The starting design is a nanobody with no reliably predicted position on its target, a response regulator (possibly just one domain of it) from an unclassified Devosia. All structures and binding outcomes here are computed, not measured.

Target sequence: MAAPNKRILVVEDEFMIAMHIEDTLGQLGHQVCLAADVGEARTYLDAGGIDLAIVDYHLQGSTTCGLVQRLNDLKVPFIVCSGTAGLEELGEAFQNSRFLAKPFTTDGLLAAVENAAANSH

Starting nanobody: QVQLVESGGGLVQAGGSLRLSCAASRSLSRRYIMGWYRQAPGKQRELVADIYSNGNTIYADSVKGRFTIARDNAKNTAYLQMNSLKPEDTAVYYCNAREWGGGRRGLWGQGTQVTVSS

Backbone model:
């Protein structure tokens, strides 16, 4: 049960992956804010109106731990994407996070977004 | 390399309109995001609007419905149409162009003053 017109922050530094996510979610009526780094992501969060975030675990050689802590403080639901094998290899800040393994299918992405948007915080 | 030249700022009465322009000195690849930011005295620089190469636009909540960002790739120019201006819109407006995955500072214009009198 999707609520169209969600404002979704997507934090991903690989251009083609970010564009694919934006195209997929945009076709469903969501507004997608694309950020290639933590600074851009914080700028969108500060501007307001973010309903859900999809955050890559690693950006440009660093982890997104600080950003995830900010999302928790703001009570913004989020999904962590990672090519790392599993959640247990992620830092403690991520242990209760929703997880989406890379590579993911379109259906996998959509299911994760629907779950995060509908039932969970 | 690439330089950004801003124009269109000035003094305007509340309720009025202004159009800002930002011309890039060279064509920008589809990996660049262009945007407008503003900084009022004593405040942090904040996002006003971003526009992606695919035409996707993002607005700060404070300007949504009043401001429109557009991009003319043939002229290497971004525009910010500002309607229904309020005194709280008074700030220096900066054009920004940043490359996807560059992860840092991007390119900034020198800023153009917008002053909205009550």
């Amino acid at each position: 049960m999707a609520a169209p017109n969600k404002r979704i922050l997507v934090v991903e530094d690989e251009f083609m992956i970010a564009m694919h996510i934006e195209d997929t979610l945009g076709q469903l009526g969501h507004q997608v804010c694309l950020a290639a780094d933590v600074g851009e992501a914080r700028t969108y969060l500060d501007a307001g109106g973010i309903d859900l975030a999809i955050v890559d675990y690693h950006l440009q050689g660093s982890t997104t731990c600080g950003l995830v802590q900010r999302l928790n403080d703001l009570k913004v639901p989020f999904i962590v994407c990672s090519g790392t094998a599993g959640l247990e290899e992620l830092g403690e800040a991520f242990q209760n996070s929703r997880f989406l393994a890379k590579p993911f299918t379109t259906d996998g992405l959509l299911a994760a977004v629907e779950n995060a948007a509908a039932n969970s915080h | 390399q690439v330089q950004l030249v801003e124009s269109g700022g000035g003094l305007v009465q509340a309720g009025g309109s202004l159009r800002l322009s930002c011309a890039a000195s060279r064509s920008l690849s589809r990996r660049y995001i262009m945007g407008w930011y503003r900084q009022a005295p004593g405040k942090q620089r904040e996002l006003v609007a971003d526009i992606y190469s695919n035409g996707n636009t993002i607005y700060a909540d404070s300007v949504k419905g009043r401001f429109t960002i557009a991009r003319d790739n043939a002229k290497n120019t971004a525009y910010l149409q500002m309607n229904s201006l309020k005194p709280e819109d008074t700030a220096v407006y900066y054009c920004n162009a940043r490359e996807w995955g560059g992860g840092r500072r991007g390119l900034w214009g020198q800023g153009t003053q917008v002053t909205v009198s009550s």

Residues are numbered sequentially along each chain, not by an antibody scheme. Every mutation is in the nanobody and is made on the best design so far.

## Arg98→Trp

Arg98, in CDR3, has no dependable contacts to begin with. If it became a bulky, neutral tryptophan, would the nanobody lose grip?

Yes, its predicted grip would loosen. The mutant has no settled pose either, so contacts cannot say why. Arginine stays.

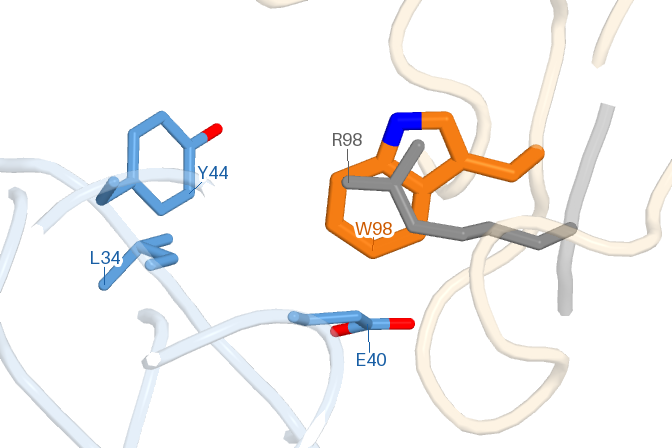
Arg98→Trp with the target's Leu34, Glu40 and Tyr44; in the close-ups the old side chain is gray, the new one orange and target residues blue. Each close-up shows one of several predicted models, with close polar atoms joined by dashes; the description keeps to bonds found in a majority of the models.

## Gly103→Gln

Gly103, also in CDR3, has no known partner on the target. Which way does binding move with glutamine there?

Downward: predicted binding deteriorates. The nanobody is still not reliably placed, leaving the cause open, and glycine is retained.

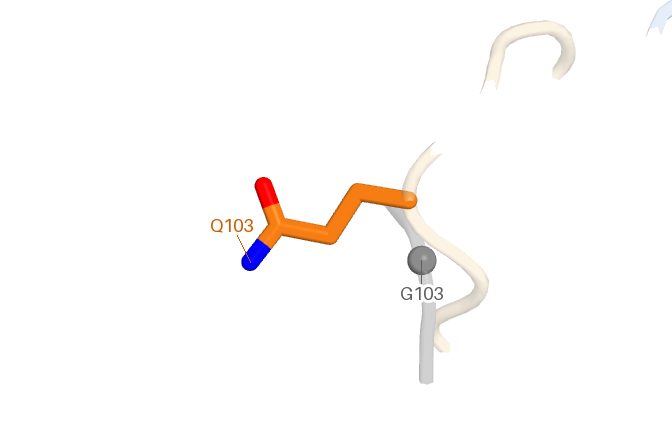
Gly103→Gln, with the old binder overlaid on the new pose and no target residue near enough to draw.

## Asp50→His

Asp50 is an acidic CDR2 residue with no established contacts. If the budget covers only mutants that improve binding, does histidine here qualify?

It doesn't; computed binding goes down. There is no trustworthy interface to explain the drop, and aspartate remains.

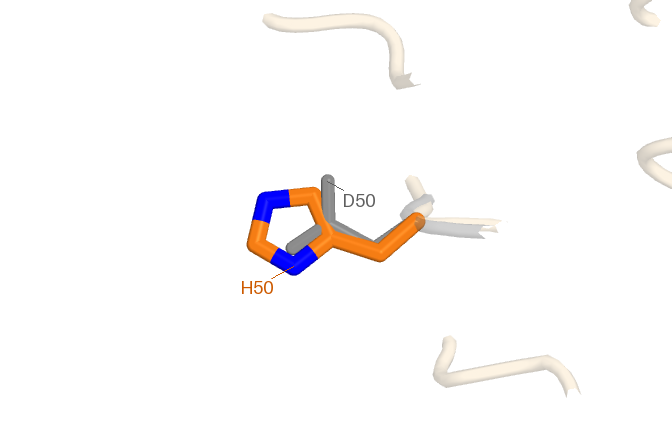
Asp50→His, with the old binder overlaid on the new pose and no target residue within drawing range.

## Arg104→Lys

Arg104 in CDR3 likewise lacks a defined partner, and lysine preserves its positive charge. Keep, cut, or indifferent?

Cut; modelled binding worsens. The pose is still uncertain, so the loss goes unexplained.

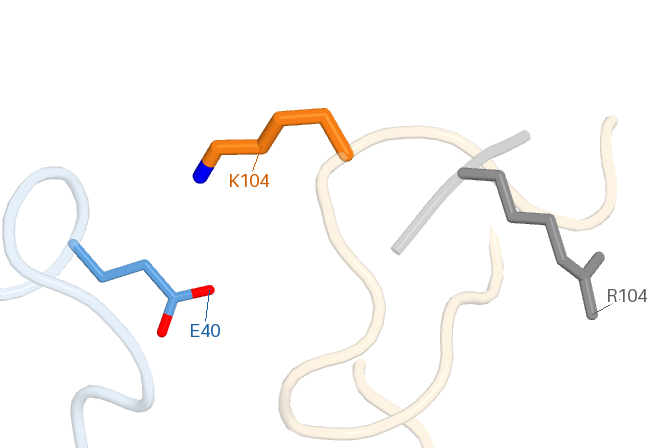
Arg104→Lys near the target's Glu40, with the old binder overlaid on the new pose.

## Trp100→Tyr

Trp100 is a large CDR3 aromatic with no dependable contacts. How would tyrosine change engagement with the target?

It greatly strengthens predicted engagement, and this mutant becomes the best design so far. The nanobody now has a defined pose. Tyr100 hydrogen-bonds to the backbone of the target's Glu12 and Ala35 and rests against Phe15, Ala18, Leu34, Ala35 and Ala36.

Tyrosine seems suited to both features of this site, with a ring for the nonpolar side chains and a hydroxyl for the exposed backbone. Tryptophan is bulkier and lacks that hydroxyl.

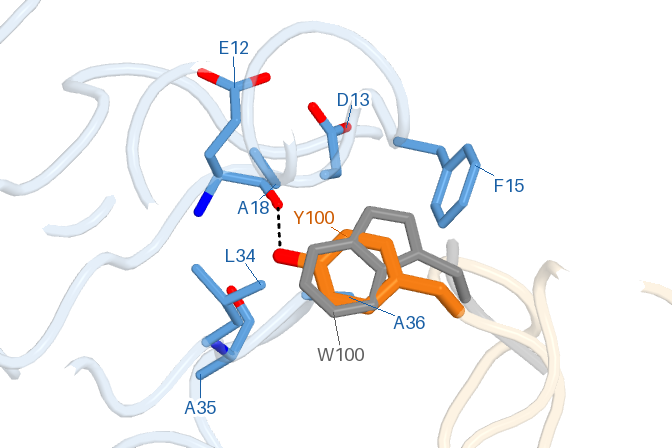
Trp100→Tyr among the target's Glu12, Phe15, Ala18, Leu34, Ala35 and Ala36.

## Tyr100→Glu

Tyr100 both packs against the target and bonds to its backbone. With glutamate in its place, would the nanobody lose grip?

Yes, its predicted grip would loosen sharply, and the defined pose disappears. A negative charge probably sits badly among nonpolar side chains and beside the target's acidic Glu12, Asp13 and Glu14. Tyrosine stays.

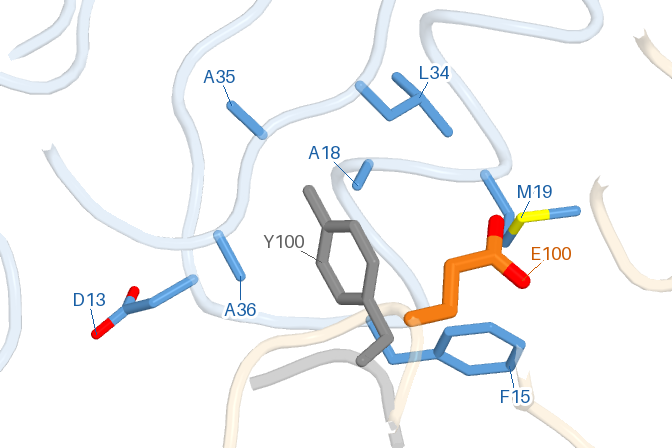
Tyr100→Glu, overlaid on the earlier design's pose, with the target's Asp13, Phe15, Ala18 and Leu34.

## Asn56→Asp

Asn56 in CDR2 hydrogen-bonds to Glu22 on a target helix. In which direction does binding go with the similarly shaped aspartate?

Steeply downward in the prediction, with no reliable pose left. Asparagine's amide can donate a hydrogen bond to glutamate, whereas aspartate normally cannot and would likely repel it. The mutation is dropped.

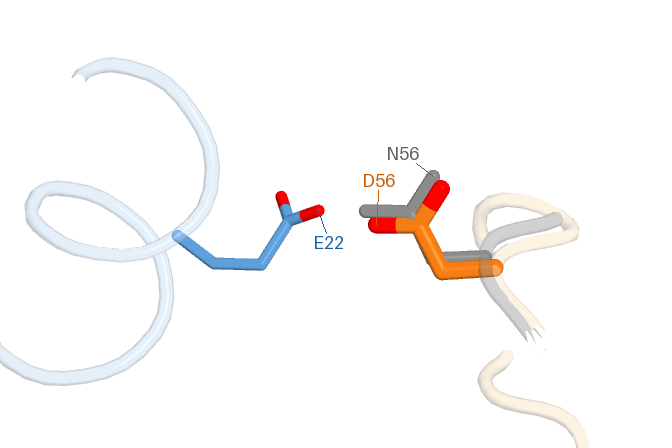
Asn56→Asp beside the target's Glu22.

## Ile58→Leu

Ile58 in CDR2 lies against the target's Gln31, Cys33 and Tyr44, where a strand and a helix come together. Does its isomer leucine earn a place in a budget reserved for improvements?

It doesn't; predicted binding falls a long way and the pose becomes uncertain. Size and hydrophobicity barely change, so shape is the likely cause: leucine branches one carbon farther from the backbone. Isoleucine is retained.

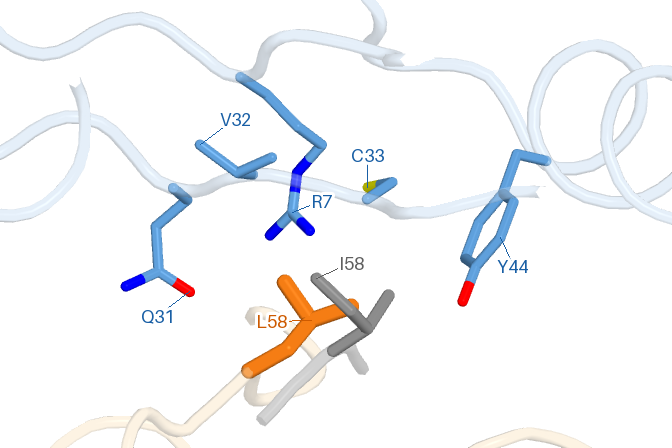
Ile58→Leu with the target's Gln31, Cys33 and Tyr44.

## Tyr100→Ile

Tyr100 covers the nonpolar patch around the target's Phe15 and Leu34 and bonds to the backbone there. What is the call on isoleucine: keep, cut, or indifferent?

Cut; computed binding worsens greatly, and the nanobody no longer settles in one place. Hydrophobicity alone appears insufficient, since isoleucine has neither the flat ring nor the hydroxyl.

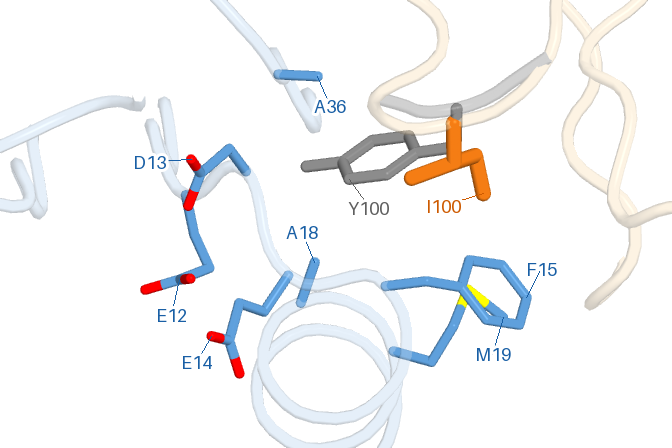
Tyr100→Ile, overlaid on the earlier design's pose, with the target's Glu12, Phe15, Ala18 and Ala36.

## Tyr52→Leu/Tyr59→Phe/Tyr100→Phe

In CDR2, Tyr52 leans on the target's Leu34 and hydrogen-bonds to its backbone and to Tyr44, while the backbone of Tyr59 bonds to the target's Arg7. Tyr100 holds its CDR3 site. How would replacing all three alter engagement?

It weakens predicted engagement severely, and the mutant is set aside without a dependable pose. Losing the hydroxyls at 52 and 100 is a plausible cause, but no one mutation can be blamed.

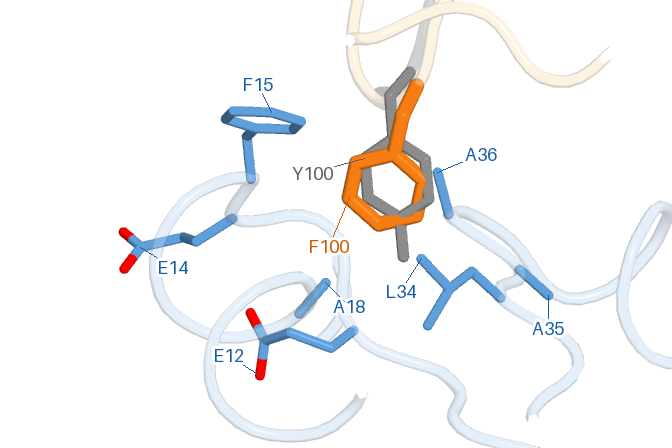
Tyr100→Phe with the target's Glu12, Phe15, Leu34 and Ala35.

## Tyr59→Glu/Tyr100→Asp/Gly101→Asp

Tyr59 has its backbone bond to the target's Arg7, Tyr100 sits by the target's Phe15, and Gly101 in CDR3 grazes the target's Asp13 and Ala36. With all three made acidic, would grip be lost?

Yes, modelled grip would loosen drastically, taking the pose with it, so none is kept. Glutamate alone at 100 was similarly damaging, so Asp100 may be explanation enough. The other two mutations cannot be judged separately.

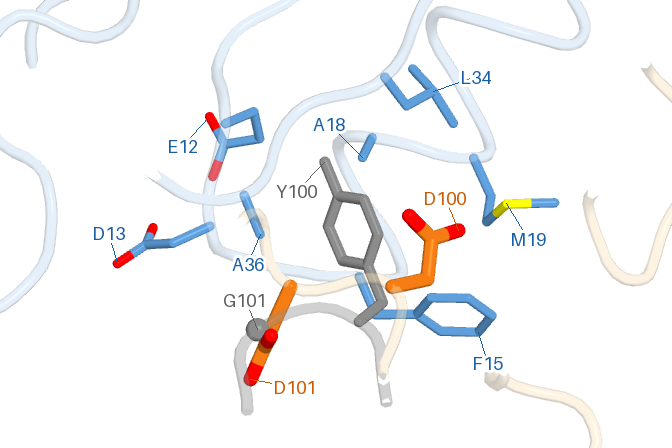
Tyr100→Asp/Gly101→Asp, overlaid on the earlier design's pose, with the target's Glu12, Asp13, Phe15 and Ala36.

## Ile58→Val

Ile58 touches the target's Gln31, Cys33 and Tyr44. Which way does binding shift with valine, one carbon smaller?

Upward: predicted binding improves, giving a new best design so far. Val58 still meets Cys33 and Tyr44 but no longer Gln31, and the nanobody's Thr57 loses its backbone hydrogen bond to Gln31.

Those losses do not explain a gain. Valine shares isoleucine's branching next to the backbone, which leucine lacks, so the spot may favor a compact side chain of that shape.

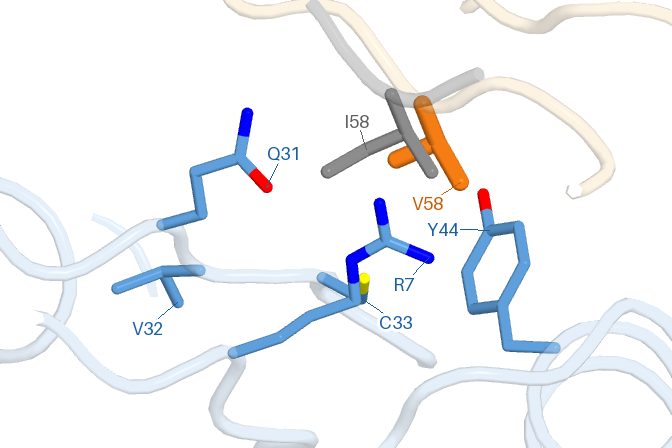
Ile58→Val with the target's Gln31, Cys33 and Tyr44.

## Arg30→Lys

Arg30 in CDR1 only brushes the target's Phe15. Does lysine qualify if only gains are worth paying for?

It doesn't; predicted binding is about flat. Lysine makes the same glancing contact, suggesting that this edge position cares little which basic residue it holds. Arginine stays.

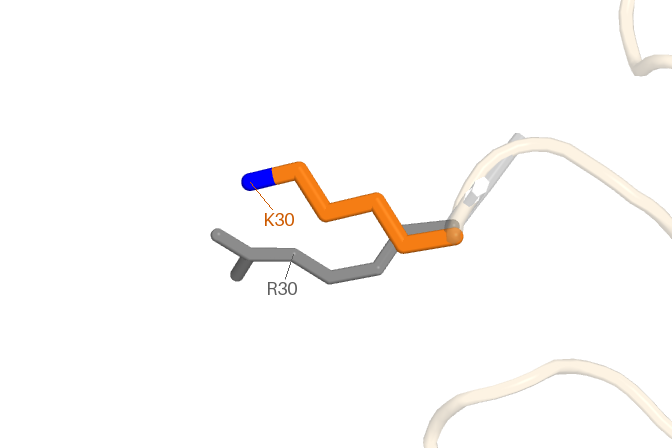
Arg30→Lys, with no target residue close enough to draw.

## Asp50→Leu

In the best design so far, Asp50 presses against the target's Tyr44 and hydrogen-bonds to it. Is leucine a keep, a cut, or a matter of indifference?

A cut; predicted binding worsens markedly and the pose is no longer reliable. Leucine is similar in size but cannot accept a hydrogen bond, so the tyrosine hydroxyl probably loses a partner. Histidine also fared poorly here, though before there was a defined pose.

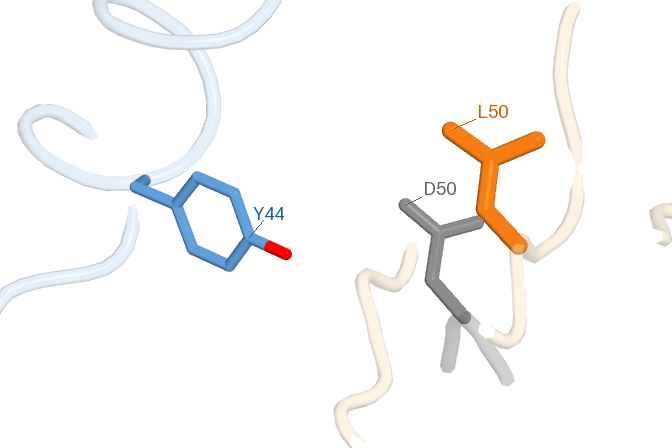
Asp50→Leu beside the target's Tyr44.

## Thr57→Ala/Tyr59→Asp/Arg104→His

Thr57 in CDR2 now has no lasting contact, Tyr59 just reaches the target's Arg7, and Arg104 skims the target's Gly39. What would these mutations together do to engagement?

They strengthen predicted engagement, and all three carry forward in the new best design so far. Ala57 forms a backbone hydrogen bond to the target's Gln31. Asp59 makes both a backbone hydrogen bond and a salt bridge with Arg7, while His104 has no persistent contact.

Pairing an acid with the target's arginine is an appealing explanation, but no mutant isolates it.

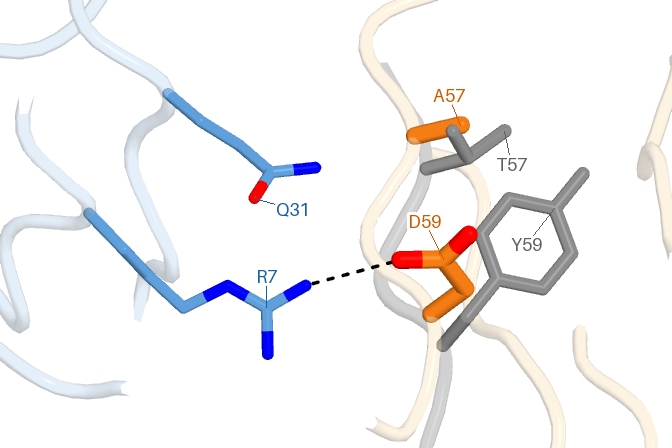
Thr57→Ala and Tyr59→Asp with the target's Arg7 and Gln31.

## Ala57→Asp

Ala57 bonds through its backbone to the target's Gln31. Would aspartate here cost the nanobody grip?

No, its predicted grip stays about the same, and alanine is kept. Asp57 has only a faint contact with Gln31, which suggests that the backbone bond is not essential.

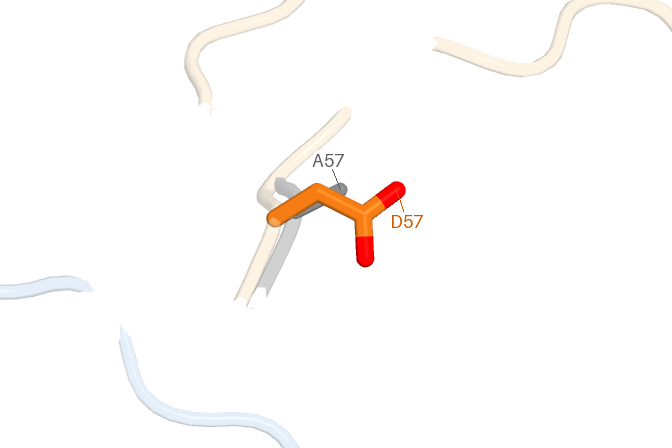
Ala57→Asp, with no target residue near enough to show.

## Asp50→Val/Asp59→Trp/Gly101→Leu

Asp50 bonds to the target's Tyr44, Asp59 pairs with its Arg7, and Gly101 lightly touches its Asp13, Ala36 and Gln60. Where does binding go when all three become hydrophobic?

Far downward in the prediction, leaving no settled pose, and the mutant is discarded. Valine at 50 may be sufficient, given how leucine fared there. The lost salt bridge or added bulk at 101 could also contribute.

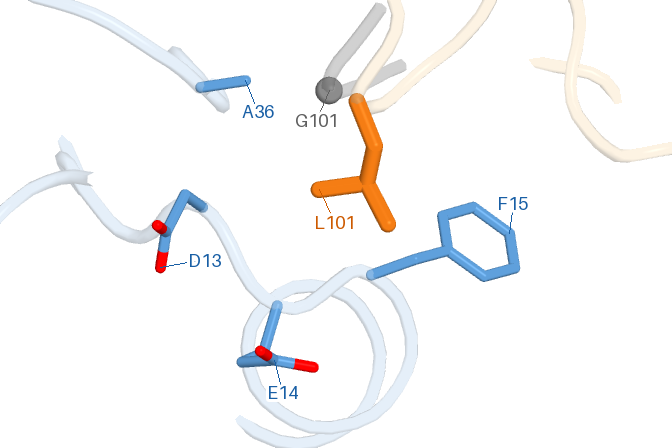
Gly101→Leu, overlaid on the earlier design's pose, with the target's Asp13, Glu14, Phe15 and Ala36.

## What the target wants

The best design overall carries Thr57→Ala/Ile58→Val/Tyr59→Asp/Trp100→Tyr/Arg104→His. It is predicted to bind far better than the start, with moderate confidence in its interface.

Final nanobody: QVQLVESGGGLVQAGGSLRLSCAASRSLSRRYIMGWYRQAPGKQRELVADIYSNGNAVDADSVKGRFTIARDNAKNTAYLQMNSLKPEDTAVYYCNAREYGGGHRGLWGQGTQVTVSS

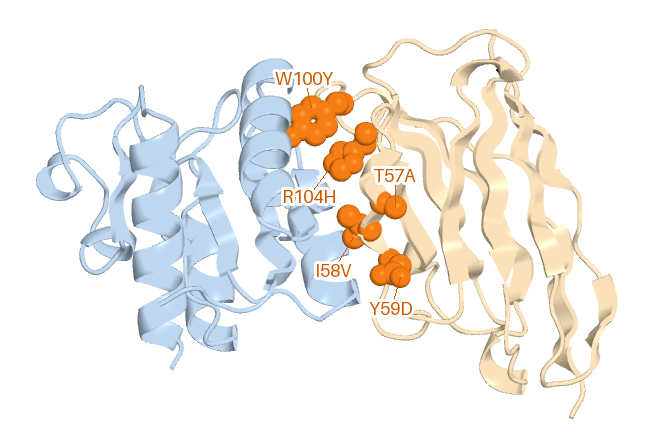
The whole final complex, with the target pale blue, the nanobody pale orange and side chains that differ from the start as orange spheres.

Above all, the predictions favor tyrosine at nanobody position 100, offering a ring to the patch around the target's Phe15 and Leu34 and a hydroxyl to the nearby backbone. In CDR2 they favor a small hydrogen-bond acceptor, Asp50, for the target's Tyr44, a neutral donor, Asn56, for its Glu22, and compact Val58 against its Cys33 and Tyr44. Acidic Asp59 complements the target's Arg7, though its benefit is seen only in combination.

The modelled interface also uses the nanobody's Tyr52 and Arg98 to bond to the target's Tyr44, with Arg98 adding a salt bridge to the target's Glu40. Further contacts, never tested by mutation, join the nanobody's Arg31 to the target's Phe15, Asn54 to its Met19 and Glu22, framework Leu47 to its Thr43 and Tyr44, and framework Asp61 to its Ala47 through Gly49.

Positions 30 and 57 tolerate the swaps tried. The predictions argue against tryptophan, isoleucine or an acid at 100, an acid at 56, leucine at 58, and a hydrophobic replacement for Asp50.